A lone tryptophan sits among the arginines, aspartates and hydrophobic side chains of this largely helical site on acyl carrier protein phosphodiesterase from Gammaproteobacteria. The binder is an 83-residue minibinder. All structures and changes in binding described here are computed, not measured.

Target sequence: MNFLAHLHIADHCNSHLMGNLLGDFVKGDPSKQYQTDISNGIKLHRFVDRITDHHALVEECKPHFTGVARRFAPIALDMFWDHCLAKNWCTFSPQSLDSFVLYAYSEVNKQISDDLPPRFLMLHSRMWSGGWLQSYQDLENIEFALHRMSQRSPRMADLTTTFEVLDNEYEQLEAKFAALYQDVLSQSAEYHQQLINS

Starting binder: MLTADQLLDRAFALLRKVPSESAFDSDDGEYGPEAQEILDLIKDFFAQALDGDPAGESAFNQRMRRRFAKAFLDIAKEEQAAQ

Modelled complex:
Amino acid sequence: MNFLAHLHIADHCNSHLMGNLLGDFVKGDPSKQYQTDISNGIKLHRFVDRITDHHALVEECKPHFTGVARRFAPIALDMFWDHCLAKNWCTFSPQSLDSFVLYAYSEVNKQISDDLPPRFLMLHSRMWSGGWLQSYQDLENIEFALHRMSQRSPRMADLTTTFEVLDNEYEQLEAKFAALYQDVLSQSAEYHQQLINS
Amino acid sequence: MLTADQLLDRAFALLRKVPSESAFDSDDGEYGPEAQEILDLIKDFFAQALDGDPAGESAFNQRMRRRFAKAFLDIAKEEQAAQ
């Protein structure tokens, strides 16, 4: 799951929004460096990634990727789930996607300070403008990103074939998303309750 | 400054030494020194290769770096077995 999903899951759980963005930038035990609500947000981010990595529904999608496309299937599916969330946003949130992004920006921006990781501050300066988080609504944007990556090296050339699988199997793959994401939301909410009760 | 191709070549040289993809799994965001170096090389590769492309910048997140590292490990092992 990418940053839009982490923000939405954080909001759903009443977890700290900036803490859930920080999960990619903080090493080790976050309770040693951050106040409890931020630390719990970092832990929730890591939990979301862990339960998504080996989810049974994701494993059911991998056989659609045959031959050379199979080695990049986990990458293609992870980008595809972010597309599915953005496309089906109204199913999972009462706010419009644009209103949610403005809200998330306002909440995260209140918490920014110079002592945060430099790479996170770089991300914050870039990710809220230009419709960057919203760009996952269009499958063409994901296919374009995968195609750009495939052009950089022969070792990545098989990325080109993975987007053909996304196109050809689109409906079958998309049909898995609602159950996958509802399970992730449910487990994340339960895990968050364990964090705040401990 | 290394080129994008040089960054990727260095990552593959280190990947040949990694015994399994579990090297890129972490519950607390800590990795062994070789795995961390590979993840940083992959990040720098994408920073050079995709700079100025917001859709491509999702590859900066740690989850995507780990997924690329695991895919590249498979390629490195296949190349090694073919020698």

Each trial mutates the current lead, initially the starting binder, and its mutations are dropped unless stated otherwise. Mutated residues always belong to the binder.

## Trial 1: position 68

Phe68 to Trp enlarges a helix 4 ring that rests against target Ile75, Met149 and Met156. The predicted verdict is a gain, and the variant becomes the current lead. The indole keeps those partners and adds target Phe72 and Leu159, probably filling this hydrophobic patch more fully.

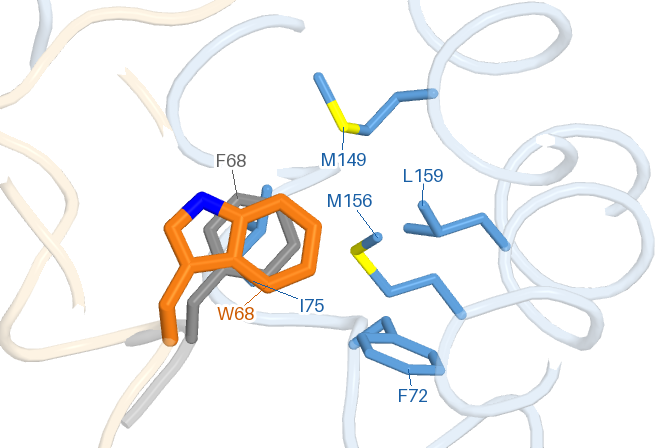
Phe68 to Trp, with the old side chain gray, the new one orange, and target Phe72, Ile75, Met149, Met156 and Leu159 blue. Each close-up shows one of several predicted models, with close polar atoms joined by dashes; the discussion ignores those that don't recur across predictions.

## Trial 2: position 28

Asp28 to Met replaces a loop residue whose backbone hydrogen-bonds to target Arg46. Here the mutation sharply lowers predicted binding. Methionine lies against target Gly28 and Asp29, bonding backbone to backbone with the former, while the binder loses links to target Lys27, Arg46 and Arg50. A greasy side chain may unsettle this polar loop.

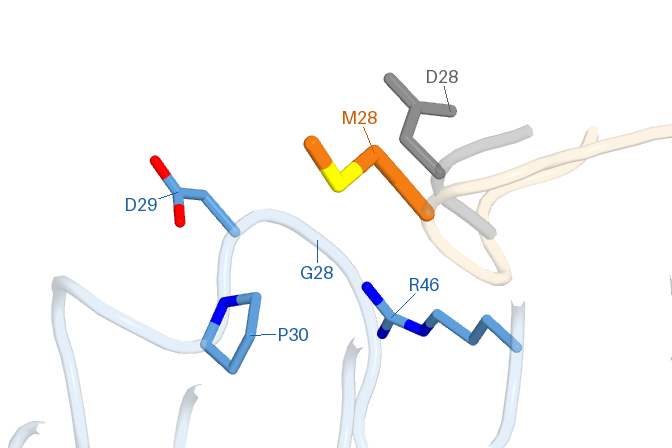
Asp28 to Met beside target Gly28, Asp29 and Arg46.

## Trial 3: positions 29, 58, 68 and 79

Gly29 to Gln alters a loop grazing target Arg46, and Ser58 to Tyr a helix 3 contact with target Trp132 and Tyr136. In helix 4, Trp68 to Phe shrinks the ring on the hydrophobic patch, and Glu79 to Trp removes a salt bridge to target Arg155. Given these mutations, the variant is expected to fall far short of the current lead in binding. No reliable bound structure emerges, so contacts cannot explain why.

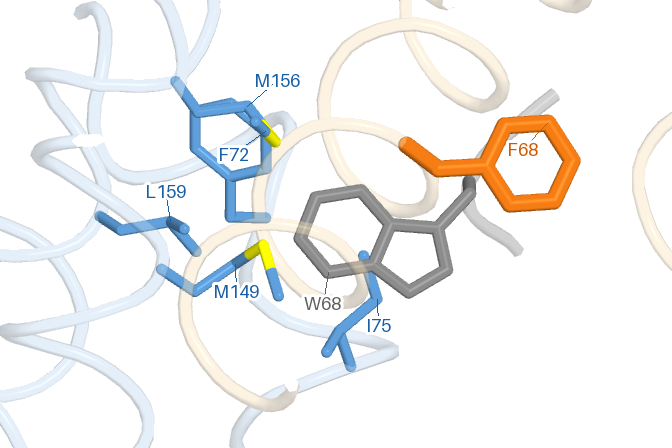
Trp68 to Phe, overlaid on the earlier pose, with target Phe72, Ile75, Met149 and Met156.

## Trial 4: positions 46 and 72

Phe46 to Tyr in helix 2 and Phe72 to Tyr in helix 4 add hydroxyls to rings touching target Met156. This pair within the binding region strongly disfavors binding in the model. The variant cannot be placed with confidence; burying either hydroxyl without a partner might disturb the interface or the binder's own core.

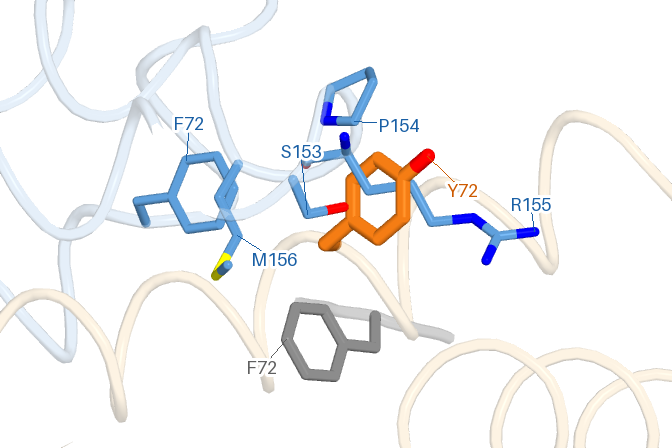
Binder Phe72 to Tyr, overlaid on the earlier pose, near target Phe72, Arg155 and Met156.

## Trial 5: positions 29, 61, 67 and 68

Gly29 to Asp and Asn61 to Ser alter loops, the first near target Arg46, the second touching target Asn2 and Phe3. Arg67 to Lys changes helix 4's bridge to target Asp53 and Asp78, and Trp68 to Phe its ring on the hydrophobic patch. Swapped into the current lead, they do not appreciably alter predicted binding.

Asp29 pairs with target Arg46, Ser61 meets target Asp24, and Lys67 keeps both bridges, while Phe68 loses target Met149 and Met156. Gains and losses may cancel.

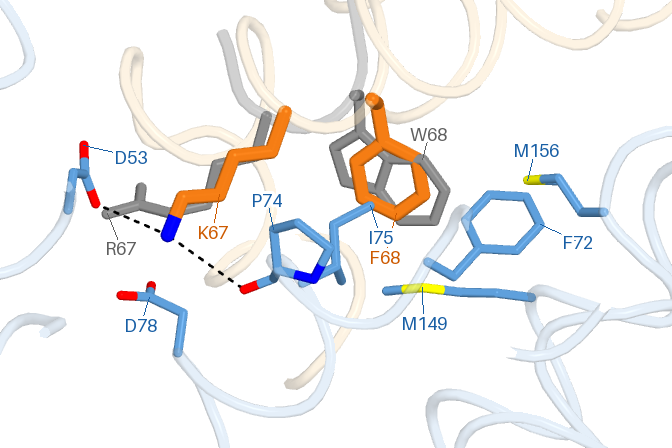
Arg67 to Lys and Trp68 to Phe, with target Asp53, Phe72, Ile75 and Asp78.

## Trial 6: positions 60 and 79

Phe60 to Gln replaces a helix 3 contact with target Met79, and Glu79 to Gln neutralizes a partner of target Arg155. Introduced into the binder, they improve computed affinity, and both are carried forward. Gln60 hydrogen-bonds to target Arg119, while Gln79 has no lasting contact. A polar partner for that arginine plausibly helps, but neither mutation is tested alone.

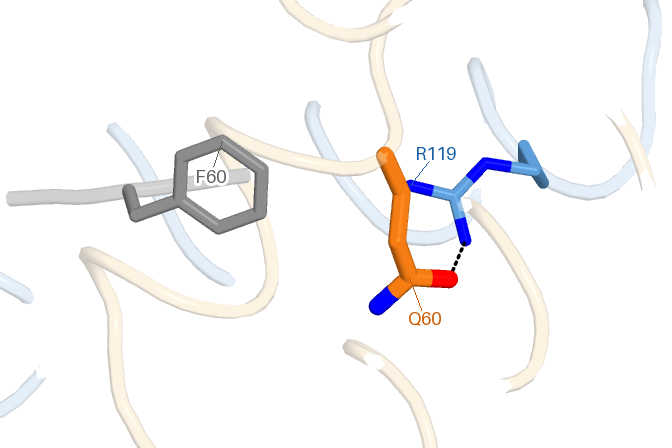
Phe60 to Gln beside target Arg119, with the old binder overlaid on the new pose.

## Trial 7: position 67

Arg67 to Leu removes a charge that bridges target Asp53 and Asp78, on a side chain lying along target Pro74 and Ile75. The computed verdict is neutral. Leucine keeps the hydrophobic contacts, and binder Arg63 picks up a bridge to target Asp53, which may compensate.

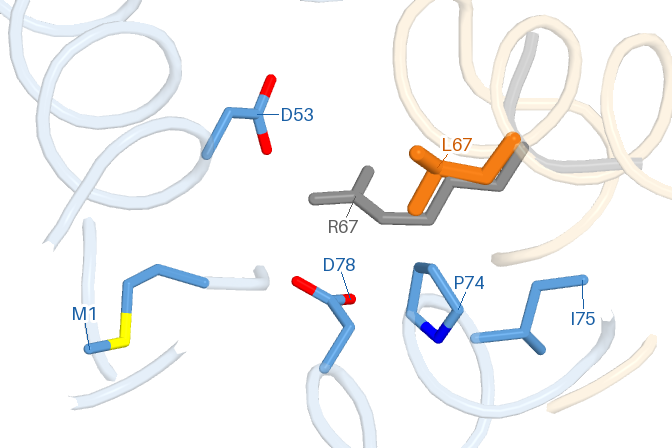
Arg67 to Leu among target Asp53, Pro74, Ile75 and Asp78.

## Trial 8: positions 51, 58, 67 and 79

Arg67 to Leu returns with Asp51 to Pro in a loop, Ser58 to Ile and Gln79 to Glu. Ser58 only brushes target Asn2, and Asp51 and Gln79 have no stable partners. Here the combination raises predicted binding and becomes the current lead.

Ile58 meets target Tyr136, Leu67 covers target Pro74, Ile75 and Asp78, and Glu79 regains target Arg155. Pro51 has no steady contact but may stiffen its loop. Leu67 is neutral alone, so the benefit probably involves the others, in unknown shares.

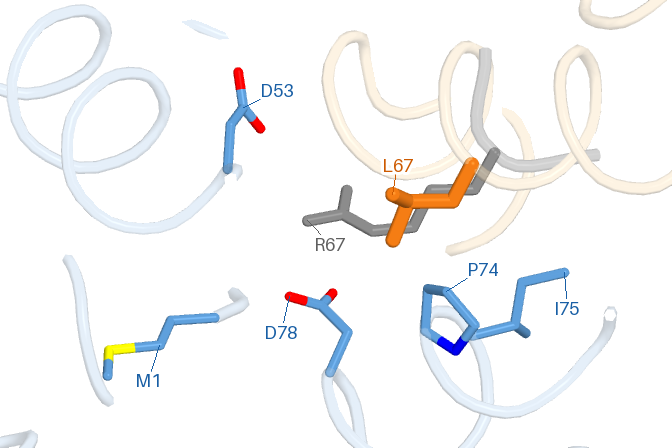
Arg67 to Leu, with target Met1, Asp53, Pro74, Ile75 and Asp78.

## Trial 9: position 57

Glu57 to Leu replaces a helix 3 acid that bridges target Arg119 and leans on the site's tryptophan, target Trp132. Given this mutation, the variant is expected to roughly equal the current lead in binding. Leucine retains only the tryptophan contact, suggesting that the salt bridge is dispensable.

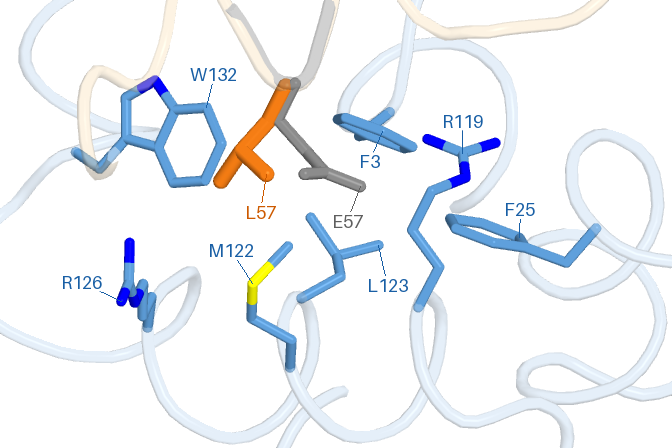
Glu57 to Leu near target Arg119, Arg126 and Trp132.

## Trial 10: position 43

Lys43 to Asp reverses a helix 2 charge that just reaches target Arg119. This mutation at the fringe of the binding region is predicted to disfavor binding. Aspartate forms no bridge with that arginine, and binder Leu50 loses its contacts with target Arg148 and Met149. The cause may be indirect, since local contacts do not explain it.

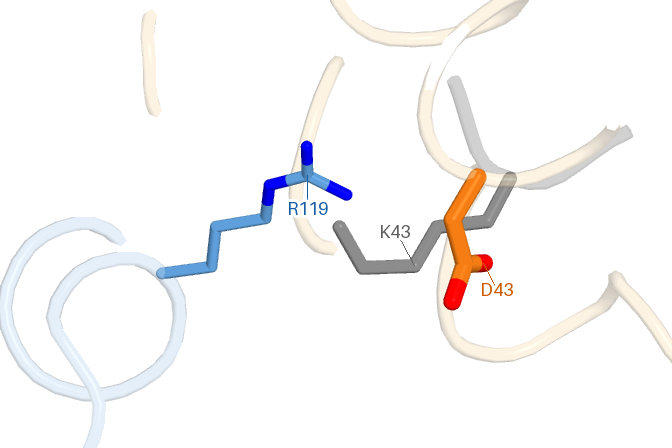
Lys43 to Asp near target Arg119.

## Trial 11: positions 40 and 78

Asp40 to Glu in helix 2 and Glu78 to Gln in helix 4 alter salt bridges to target Lys27 and Arg71, respectively. Swapped into the current lead, they leave modelled binding essentially unchanged. Glu40 keeps its bridge and Gln78 hydrogen-bonds to target Arg71, so both basic partners apparently remain satisfied.

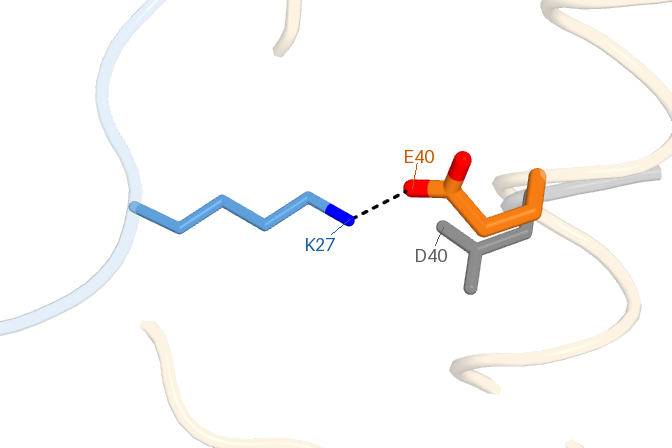
Asp40 to Glu beside target Lys27.

## Trial 12: positions 58, 59, 62 and 63

In helix 3, Ile58 to Ser trims a contact with target Tyr136, and Ala59 to Ile enlarges a residue grazing target Met149. In helix 4, Gln62 to Lys replaces a hydrogen-bond partner of target Asp24 and Val26, and Arg63 to Asn a bridge to target Asp53 and Asp78. Introduced together, they give a compromised predicted affinity.

Ser58 and Ile59 lack steady partners, Lys62 touches target Asp24 without hydrogen bonding, and Asn63 hardly reaches the target. Lost packing and polar bonds may add up, but no single cause is isolated.

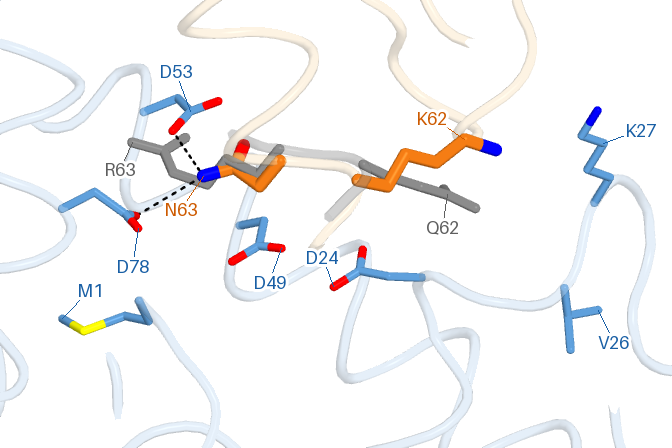
Arg63 to Asn and Gln62 to Lys, with target Asp24, Val26, Asp53 and Asp78.

## Trial 13: positions 40 and 45

Asp40 to Pro and Phe45 to Asp change helix 2, where the acid pairs with target Lys27 and the ring lies against target Arg152 and Met156. The predicted verdict is a large loss. The bridge disappears, and Asp45 only skims target Arg152. Proline may distort the helix, and a carboxylate is a poor substitute for aromatic packing; either could be responsible.

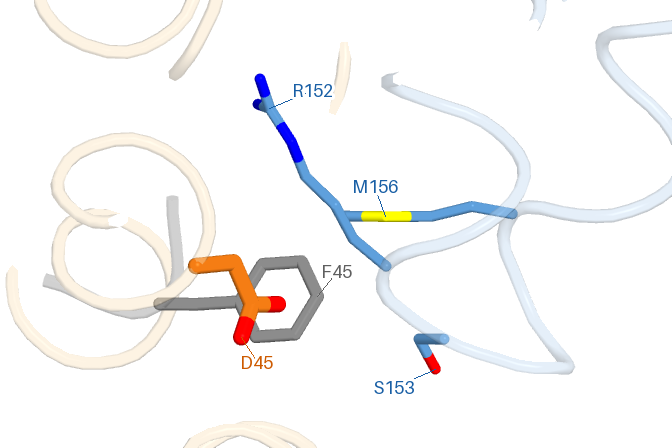
Phe45 to Asp beside target Arg152, Ser153 and Met156.

## Trial 14: positions 65 and 78

Arg65 to Trp removes a helix 4 positive charge close to target Arg119, while Glu78 to Gln neutralizes the partner of target Arg71. Here the pair lowers computed binding. Trp65 scarcely engages target Arg119, and Gln78 again hydrogen-bonds to target Arg71. Since Gln78 is tolerated in trial 11, suspicion falls on the bulky, poorly packed tryptophan, though it is untested alone.

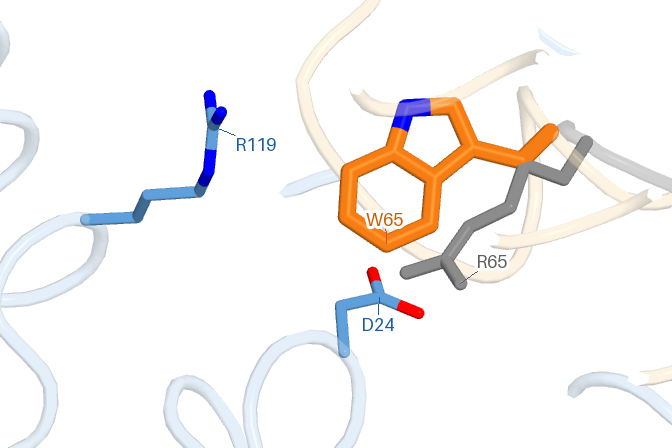
Arg65 to Trp near target Asp24 and Arg119.

## Trial 15: positions 55, 67, 70 and 75

Ala55 to Arg enlarges a helix 3 residue tucked against target Ala145 and Met149. In helix 4, Leu67 to Asp faces target Pro74, Ile75 and Asp78, Lys70 to His lies near target His54, and Ile75 to Tyr faces target Arg71, Phe72 and Arg155. Given these mutations, the variant is expected to bind far less well than the current lead.

Arg55 reaches target Asn141 and Phe144 instead, Asp67 keeps only target Ile75, His70 has no steady partner, and Tyr75 loses target Phe72. Crowding at position 55 and repulsion between Asp67 and target Asp78 are plausible but unseparated causes.

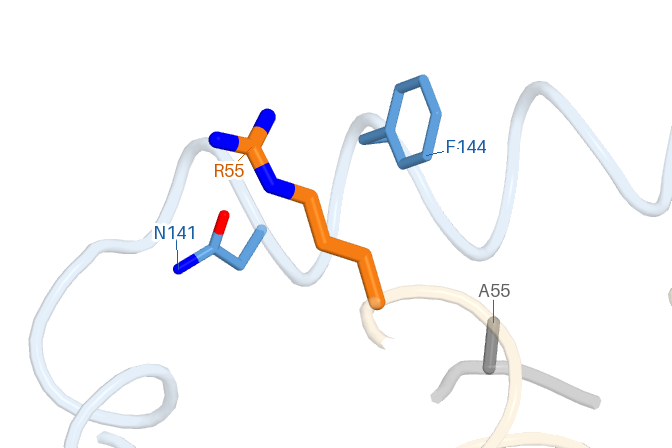
Ala55 to Arg near target Asn141 and Phe144, with the old binder overlaid on the new pose.

## Trial 16: position 49

Ala49 to Glu adds an acid where helix 2 touches target Arg152. This mutation within the binding region has a neutral influence on predicted binding. Glutamate gains a salt bridge to that arginine, perhaps offset by the cost of shedding water.

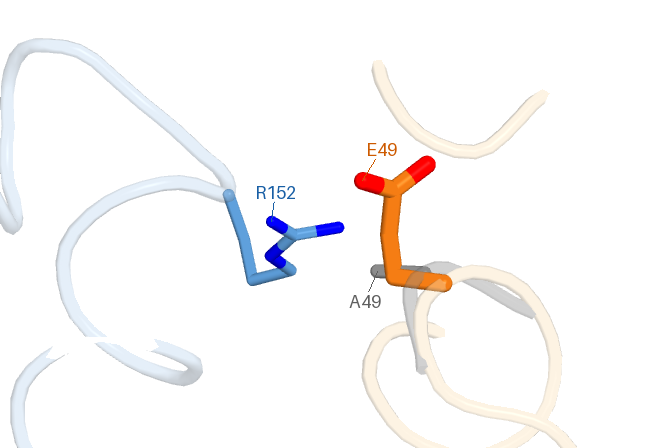
Ala49 to Glu beside target Arg152.

## Trial 17: position 63

Arg63 to Ser removes bridges to target Asp53 and Asp78 and hydrogen bonds to target Asp49 and Thr52. Swapped into the current lead, it makes little difference to computed binding. Serine touches target Asp49, and its backbone bonds to target Asp24. The arginine's elaborate network apparently yields little net benefit, so its loss alone is unlikely to explain trial 12.

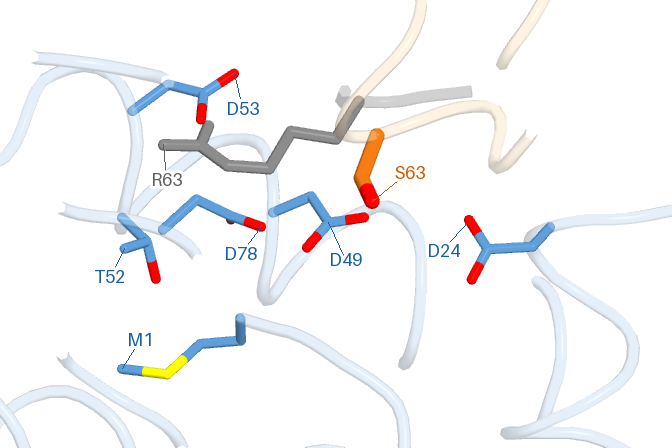
Arg63 to Ser among target Asp24, Asp49, Thr52, Asp53 and Asp78.

## Trial 18: positions 12 and 54

Phe12 to Tyr changes a helix 1 ring against target Arg155, and Pro54 to His a helix 3 contact with target Trp132. Introduced into the binder, they give a predicted affinity that is conserved. Both contacts persist, which probably explains the tolerance, and a new hydrogen bond from His54 to target Tyr136 brings no evident gain.

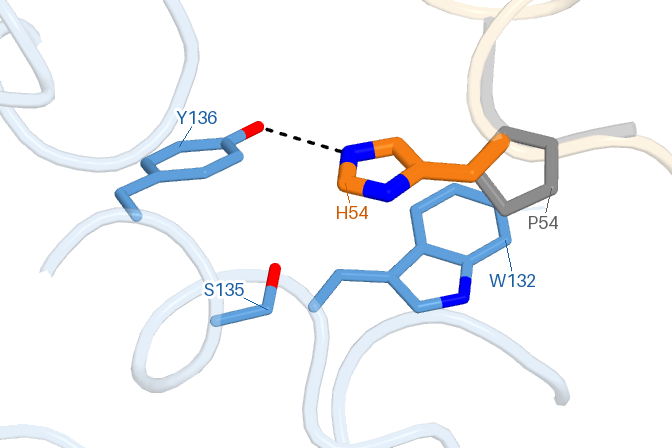
Pro54 to His near target Trp132, Ser135 and Tyr136.

## The resulting design

The best design is that of trial 8, predicted to bind far better than the start. It carries Asp51 to Pro, Ser58 to Ile, Phe60 to Gln, Arg67 to Leu and Phe68 to Trp.

Final binder: MLTADQLLDRAFALLRKVPSESAFDSDDGEYGPEAQEILDLIKDFFAQALPGDPAGEIAQNQRMRRLWAKAFLDIAKEEQAAQ

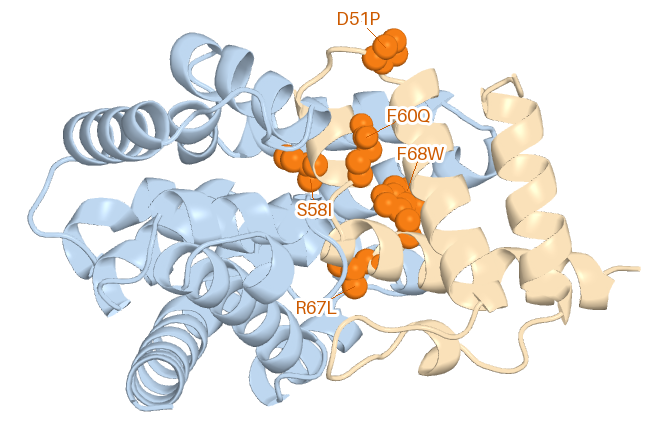
The whole final complex, with the target pale blue, the binder pale orange, and side chains that differ from the start as orange spheres.

## What the target wants

The predictions favor a hydrophobic center over target Phe72, Ile75, Met149, Met156 and Leu159. Binder Trp68 is the only individually isolated gain, and phenylalanines at binder positions 45, 46 and 72 join it around target Met156. Evidence from combined mutations also favors a small residue at 55, isoleucine at 58 against target Tyr136, and glutamine at 60 facing target Arg119.

Around that center, the favored design offers acids to target Lys27, Arg71, Arg148 and Arg155. Individual salt bridges often seem negotiable, however: binder positions 57 and 67 accept leucine, 63 accepts serine, and an added bridge at 49 gains nothing.

The predictions argue against methionine at binder position 28 and aspartate at 43. Less certainly, because they come in groups, they warn against hydroxyls on rings 46 and 72, proline at 40, acids at 45 and 67, and bulky replacements at 55 and 65.